# Shaping a minibinder for S-adenosylmethionine decarboxylase

The target is S-adenosylmethionine decarboxylase proenzyme from Cyanophyceae: MQSYPVGDTPLVPVGRHCILELYDCPTHLLNNPVFIKQALEEAAKVAKSTLLSEVTHHFEPYGVTGLALLAESHISIHTWPEYGYIAVDIFTCGEYAEPEKACKYLVQAFQASSHTLLTLPRGKLSPEIQKRLEESLVLQVAEC

The starting design is a 63-residue minibinder: NNKDIKLMIMTLMETMVSLSEAYEEIKENSDGDDDEDKAKLEFIKRRLEIDPPQFDRLMKDLQ

Predicted starting complex, target first:
């Protein structure tokens, strides 16, 4: 019996972290919590991800943080309208998620003049690798 | 409300951990001579400078 068929990968999920920055966006979009909530809803749909909930928080006098909670991941948006700048992070799990397409949607939705996108794999490929990452994480994180 | 702000803080902390892990991994594997790796490290480093002020902004409104 074959011991290595295609698609018989260990059950450790492969995740991605898309780091997206949007520059020179129209200020009025960045200080609008309703628009940002709508953009998160659409981004989750475009990413082929299940949206569980979403929240926004408006800072005085400017700025919004928005969060879309997905089944085992999330999308976060942080805006600085005073600089026309948005920091976006998209975490997804599973092979069917399409977080880069959500990033492309957000670039267009916020009318960014330019952007930077970096996609990082999250290495939960085997139990041995996962154990080493968890040990490293404990050593690196100081939380209150 | 505070529940929402706490969730935003939690996800921001996850982001900072992920960025720190990626930074160390790329730095360890690259030795710093690859231009693409240098650009990735510079980008991640900039985000690690932006996220702490954002964390502070969320903490200030947590009450």
């Amino acid at each position: 019996m074959q011991s290595y068929p295609v698609g018989d990968t260990p059950l450790v999920p492969v995740g991605r972290h898309c780091i997206l920055e949007l520059y020179d966006c129209p200020t009025h979009l960045l200080n609008n919590p309703v628009f940002i909530k709508q953009a998160l809803e659409e981004a989750a749909k475009v990413a082929k991800s299940t949206l569980l909930s979403e929240v926004t928080h408006h800072f005085e006098p400017y700025g919004v943080t928005g969060l879309a909670l997905l089944a085992e991941s999330h999308i976060s948006i942080h805006t600085w309208p005073e600089y026309g700048y948005i920091a976006v992070d998209i975490f997804t799990c599973g092979e069917y998620a399409e977080p880069e397409k959500a990033c492309k949607y957000l670039v267009q939705a916020f009318q960014a003049s330019s952007h930077t996108l970096l996609t990082l794999p999250r290495g939960k490929l085997s139990p041995e690798i996962q154990k080493r990452l968890e040990e490293s994480l404990v050593l690196q994180v100081a939380e209150c | 409300n505070n529940k929402d702000i706490k969730l935003m803080i939690m996800t921001l902390m996850e982001t900072m951990v992920s960025l720190s892990e990626a930074y160390e991994e790329i730095k360890e594997n690259s030795d710093g001579d690859d231009d693409e790796d240098k650009a990735k490290l510079e980008f991640i480093k900039r985000r690690l400078e932006i996220d702490p002020p954002q964390f502070d902004r969320l903490m200030k409104d947590l009450q």

Two binder helices lie across the target's strands. There the target mixes nonpolar side chains (I19, V55, L67, W80, L118) with polar ones (E21, H57, H74, S76, D89). All structures and binding effects here, however plausible, are computed rather than measured. Each candidate is built on the baseline, the best design so far, and compared with it.

## 1. T15N and Q54N

Binder T15 rests against target D89, while binder Q54 hydrogen-bonds to target T65 and H78. Is there any binding penalty from T15N and Q54N?

Prediction: None, and no bonus either, so the baseline stays. The binder shifts, and N15 gains hydrogen bonds to target H74 and S76, while the shorter N54 loses those of Q54. Gain and loss may cancel.

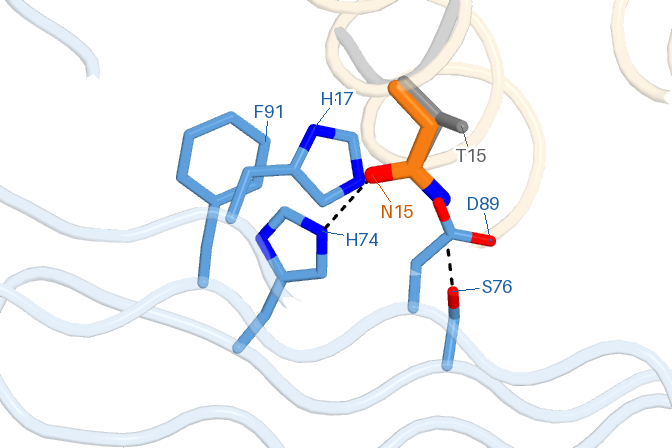
T15N near target H74, S76 and D89, with the old side chain gray (overlaid on the new pose), the new one orange and target residues blue. In every panel, a dashed line is a polar contact in that particular model; some don't hold up in repeat predictions, and the text doesn't count them.

## 2. M8W, T11V and E21Y

Binder M8 nestles among target V55, T56, H57 and T65, and binder T11 meets L67 and H74. The binder's E21 has no steady partner. Is the M8W, T11V, E21Y variant an improvement?

Prediction: No, it's a large step backward. No reliable pose emerges, so contacts cannot explain it, though tryptophan may be too bulky for methionine's place.

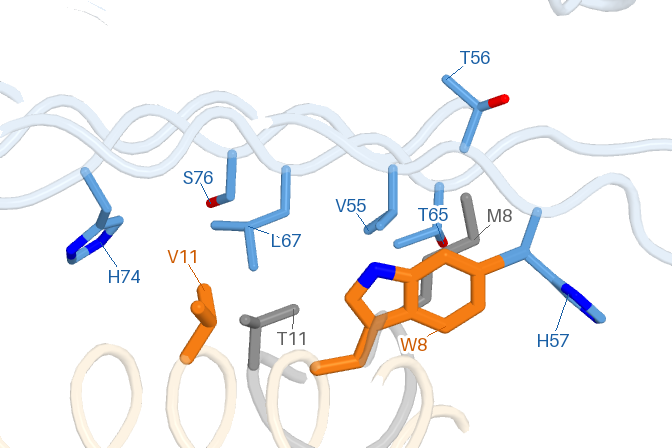
M8W and T11V with target V55, H57, L67 and H74.

## 3. K3E and T15D

Binder K3 makes no lasting contact, and T15 leans on target D89. Do K3E and T15D make the binder less sticky?

Prediction: No, it becomes stickier, and both mutations enter the baseline. E3 stays uninvolved, while D15 hydrogen-bonds to target H74 and S76, perhaps outweighing repulsion from D89. Asparagine makes those bonds too in candidate 1, so either Q54N masks their benefit there or the added negative charge matters here.

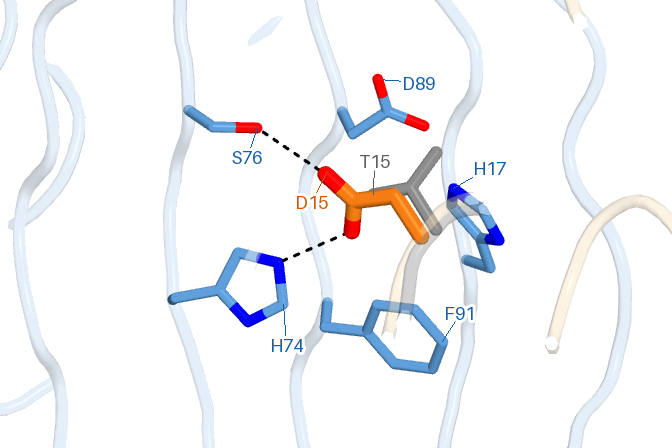
T15D beside target H74, S76 and D89.

## 4. T11L, R47Y and D61W

Binder T11 touches target L67 and H74, binder R47 forms salt bridges with target E21 and D89, and binder D61 hydrogen-bonds to target H57. Is binding lost with T11L, R47Y and D61W?

Prediction: Yes, it declines sharply. L11 and W61 keep the old partners and Y47 hydrogen-bonds to target D89, but R47's salt bridges vanish and the binder shifts. Removing a positive charge between two acids is a likely cost.

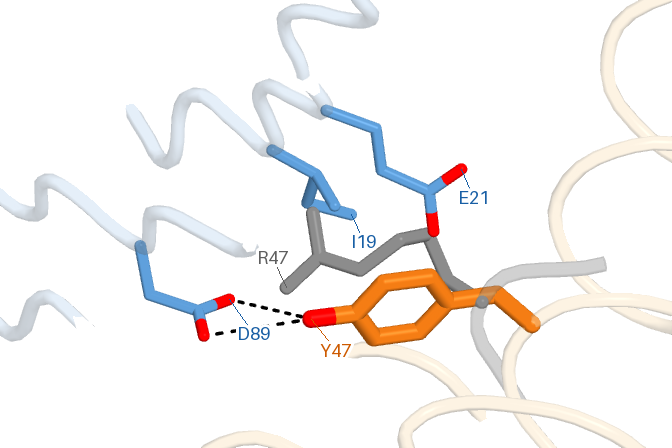
R47Y with target I19, E21 and D89, the old binder overlaid on the new pose.

## 5. D4E and D61A

Binder D4 sits against target V55, and D61 hydrogen-bonds to target H57. Will D4E and D61A let the binder engage more strongly?

Prediction: No, less strongly. E4 still meets target V55, but A61 touches H57 without the hydrogen bond, plausibly the costlier change.

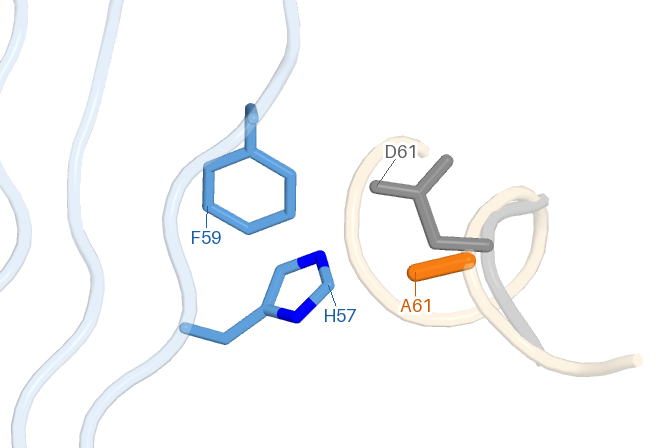
D61A near target H57 and F59, the old binder overlaid on the new pose.

## 6. D15G, I44L and L58A

Binder D15 bonds to target H74 and S76, while binder I44 and L58 cover target L118 and F59, respectively. Should the D15G, I44L, L58A variant be considered a downgrade?

Prediction: Yes, a severe downgrade. There is no dependable pose to interpret, but glycine may loosen the first helix as well as removing its bonding side chain, and alanine offers target F59 less surface.

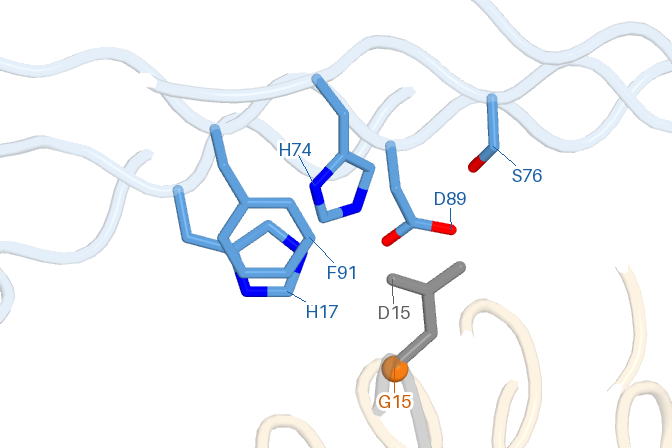
D15G with target H74, S76 and D89.

## 7. T11L and R47V

Binder T11 contacts target L67 and H74. Binder R47 pairs with target E21 and D89 and bonds to the V88 backbone. Do T11L and R47V carry a binding penalty?

Prediction: Yes, a penalty. L11 keeps its neighbours, but V47 reaches only target I19. This again suggests that the acidic patch favors arginine, although T11L accompanies both replacements.

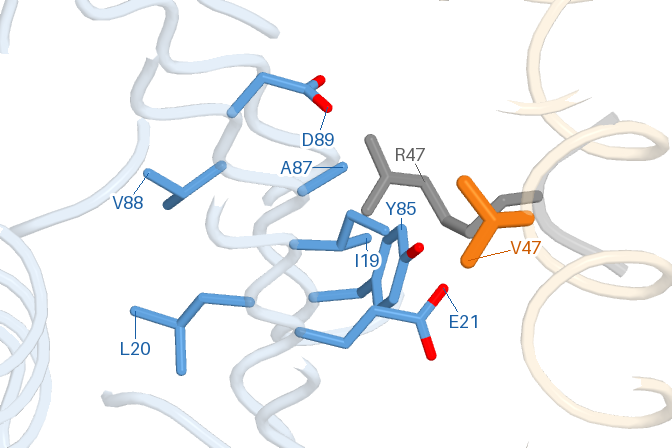
R47V among target I19, E21, V88 and D89.

## 8. E21D, A22W and E25W

Binder E21 and E25 form salt bridges with target R122, and the small A22 touches target L120. Does the E21D, A22W, E25W variant improve on the baseline?

Prediction: Yes, an improvement, and all three mutations carry forward. W22 settles among target L120, P121, L125, Q130, L133, E134 and L137, bonding to the P121 backbone. W25 lies along the target helix at P127, Q130, K131 and E134, bonding to the P127 backbone. Burying these broad rings probably repays the lost salt bridges.

Binder D21 also makes a backbone hydrogen bond with target Q130, and binder D15 trades its bond to S76 for a salt bridge with target R122.

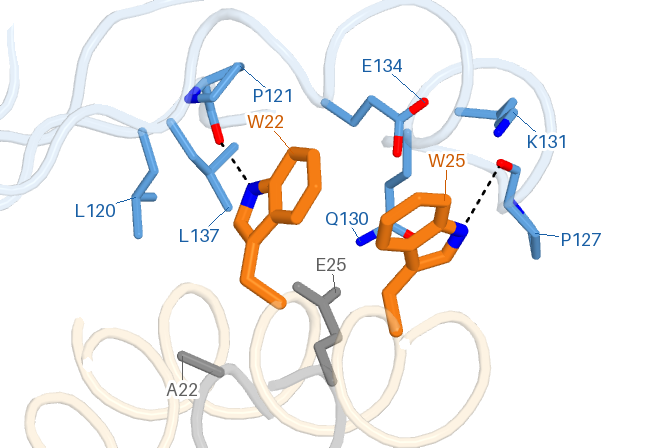
A22W and E25W against target L120, P121, P127, Q130 and E134.

## 9. I5A, M8S and W22E

Binder I5 touches target H57, M8 covers the patch around target V55, and W22 fills the one around target L133. Is the binder less sticky with I5A, M8S and W22E?

Prediction: Yes, far less sticky, with no trustworthy pose. Stripping nonpolar bulk from both ends of the helix may be responsible.

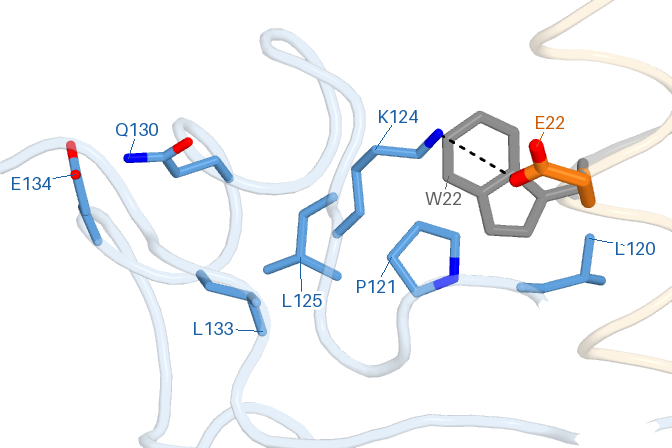
W22E with target L120, P121, L125 and L133.

## 10. V17A and W25E

Binder V17 has no steady partner, while W25 lines the target helix from P127 to E134. Do V17A and W25E cost binding?

Prediction: Yes, it falls steeply. Neither new residue holds a target contact. Losing the ring is the likely cause, though V17A could affect the binder itself.

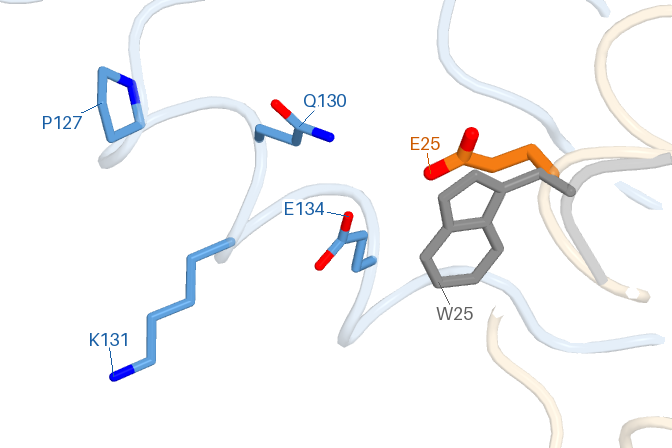
W25E near target P127, Q130, K131 and E134.

## 11. T11V and W22G

Binder T11 meets target L67 and H74, and W22 reaches from target L120 to L137. Will T11V and W22G strengthen the binder's hold?

Prediction: No, it holds less strongly. V11 retains both neighbours, but G22 only grazes target L120, so the vacated nonpolar patch probably explains the decline.

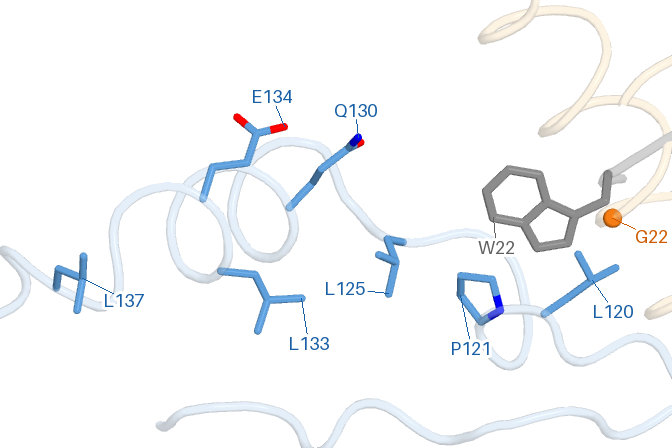
W22G with target L120, L125, L133 and L137.

## 12. L12A, D15N and W25E

Binder L12 brushes target H78, D15 pairs with target R122, and W25 rests on the target helix. Is the L12A, D15N, W25E variant a downgrade?

Prediction: Yes, a downgrade. A12 has no steady contact, N15 bonds to target H74 and S76 without the salt bridge, and E25 just skims target K124. Both the lost charge and the lost ring may contribute.

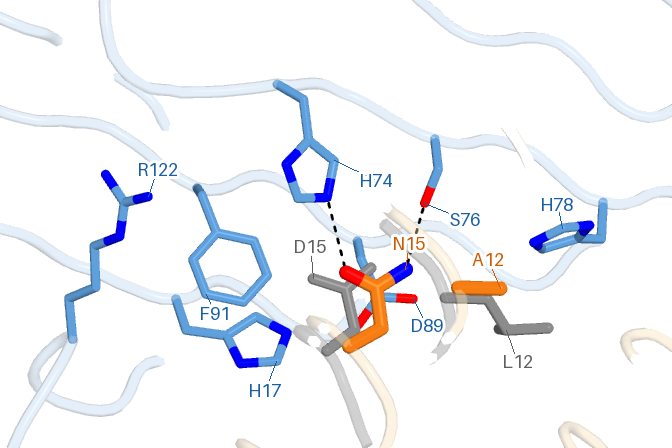
D15N and L12A near target H74, S76, H78 and R122.

## 13. W22A and D61A

Binder W22 sits among the target's leucines, and D61 bonds to target H57. Any binding penalty from W22A and D61A?

Prediction: Yes, a heavy one. A22 keeps only target L120, A61 loses the hydrogen bond, and binder W25 slips off target P127. W22 may therefore help position the other tryptophan.

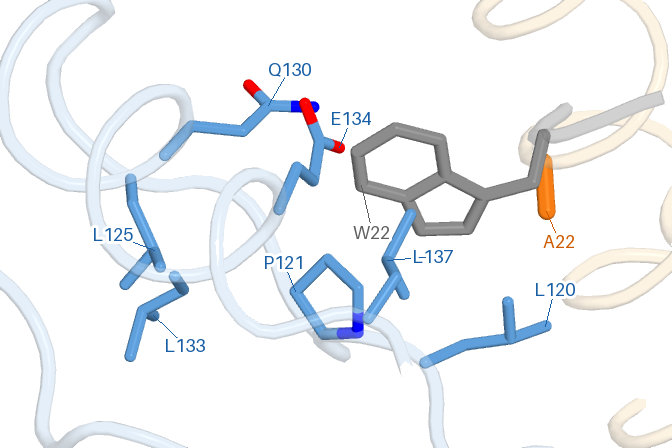
W22A with target L120, L125, L133 and L137.

## 14. I44L and R46H

Binder I44 lies against target L118, while R46 makes only glancing contact with target Y23. Is the I44L, R46H variant an improvement?

Prediction: Yes, and it becomes the baseline. L44 keeps target L118, while H46 hydrogen-bonds to target E21 and rests on Y85. The compact ring plausibly fits better than arginine, though neither mutation is tested alone.

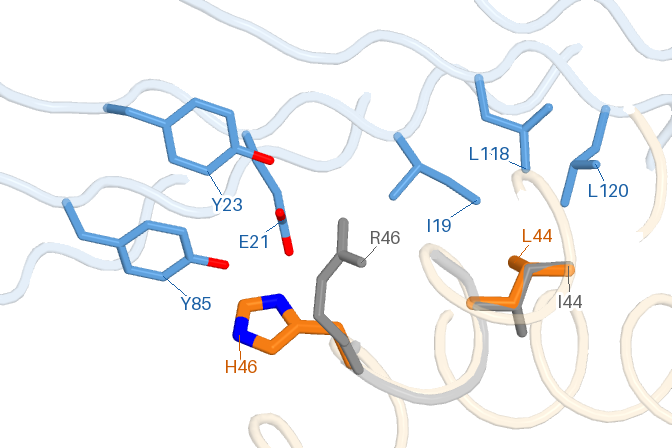
R46H and I44L with target E21, Y23, Y85 and L118.

## 15. M8F and F43K

Binder M8 occupies the patch around target V55 and L67. Binder F43 covers target I19, E21, T116, L118 and L139. Do M8F and F43K leave the binder less sticky?

Prediction: Yes, much less sticky, and its placement is uncertain. A rigid ring may crowd position 8, and lysine probably suits F43's largely nonpolar surroundings poorly.

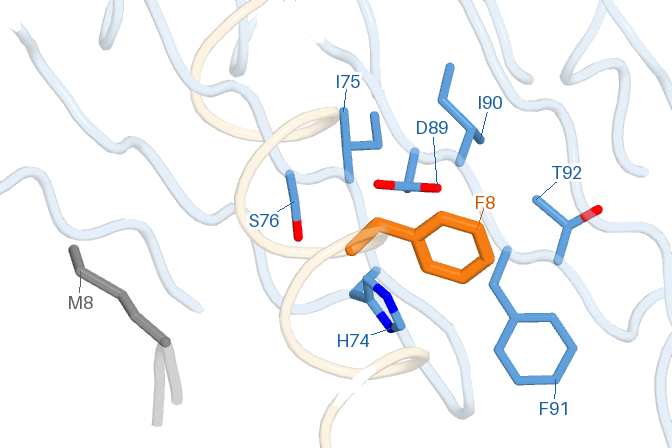
M8F overlaid on the earlier design's pose, with target H74, S76, D89 and F91.

## 16. D15H and S18E

Binder D15 bonds to target H74 and pairs with R122, while binder S18 hydrogen-bonds to target H17. Is binding lost with D15H and S18E?

Prediction: Yes, it declines. H15 keeps the bond to target H74 but not the salt bridge, and E18 touches target R122 without bonding to H17. Either polar loss could matter.

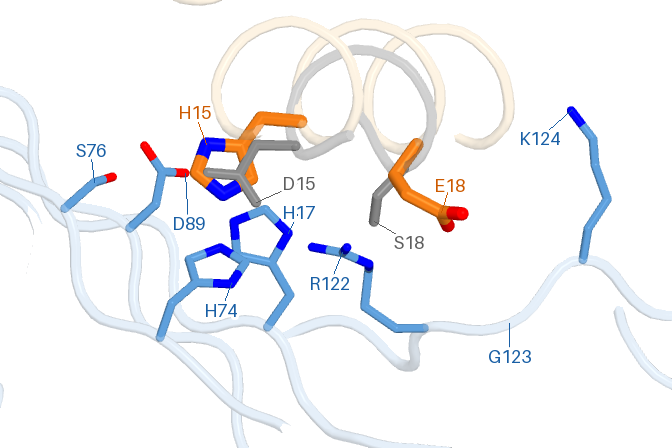
D15H and S18E near target H17, H74, D89 and R122.

## 17. L19F and W25R

Binder L19 touches target I19, and W25 spans target P127, Q130, K131 and E134. Will L19F and W25R let the binder engage more strongly?

Prediction: No, less strongly. F19 adds contact with target H17 and R25 bonds to target Q130, but position 25 loses target P127 and K131, and W22 loses target L125 and L133. Arginine seems a poor substitute for the broad ring.

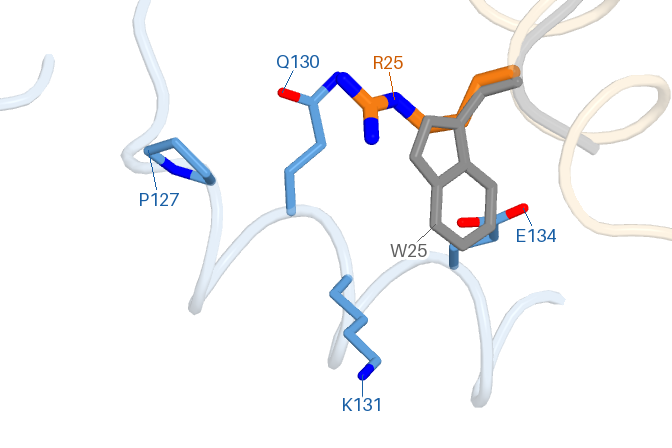
W25R with target P127, Q130, K131 and E134.

## What this target wants

Candidate 14 is the best overall, predicted to bind far better than the start and in a confidently modelled pose. It carries K3E, T15D, E21D, A22W, E25W, I44L and R46H.

Its sequence is: NNEDIKLMIMTLMEDMVSLSDWYEWIKENSDGDDDEDKAKLEFLKHRLEIDPPQFDRLMKDLQ

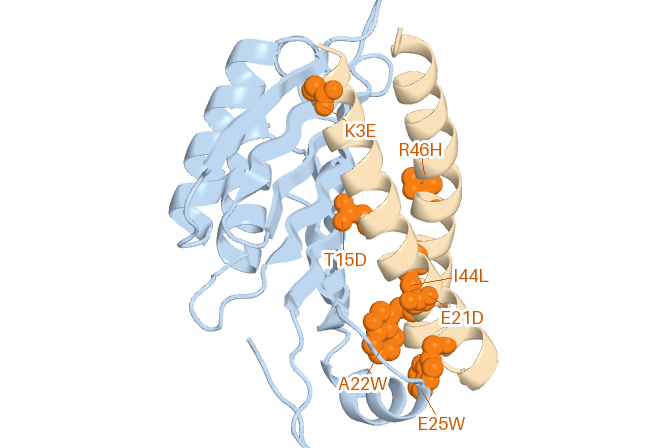
The final complex, with the target pale blue, the binder pale orange and side chains that differ from the start as orange spheres.

Because mutations always come in groups, each residue's role is an inference. On the binder's first helix, the predictions favor tryptophans at 22 and 25, against the target's leucine-rich patch and adjoining helix. They also favor a flexible methionine at 8, aspartate at 15 for target H74 and R122, and a small hydrogen-bonding serine at 18.

On the second helix, they favor nonpolar F43 and L44 over target L118, histidine at 46 beside target E21 and Y85, and a positive R47 facing target D89. Binder Q54 and D61 supply hydrogen bonds to target H78 and H57, respectively, with L58 covering target F59.

The predictions argue against shrinking either tryptophan or swapping it for a charged residue, placing aromatic rings at binder position 8, putting lysine at 43, and removing the charged side chains at 15, 47 or 61.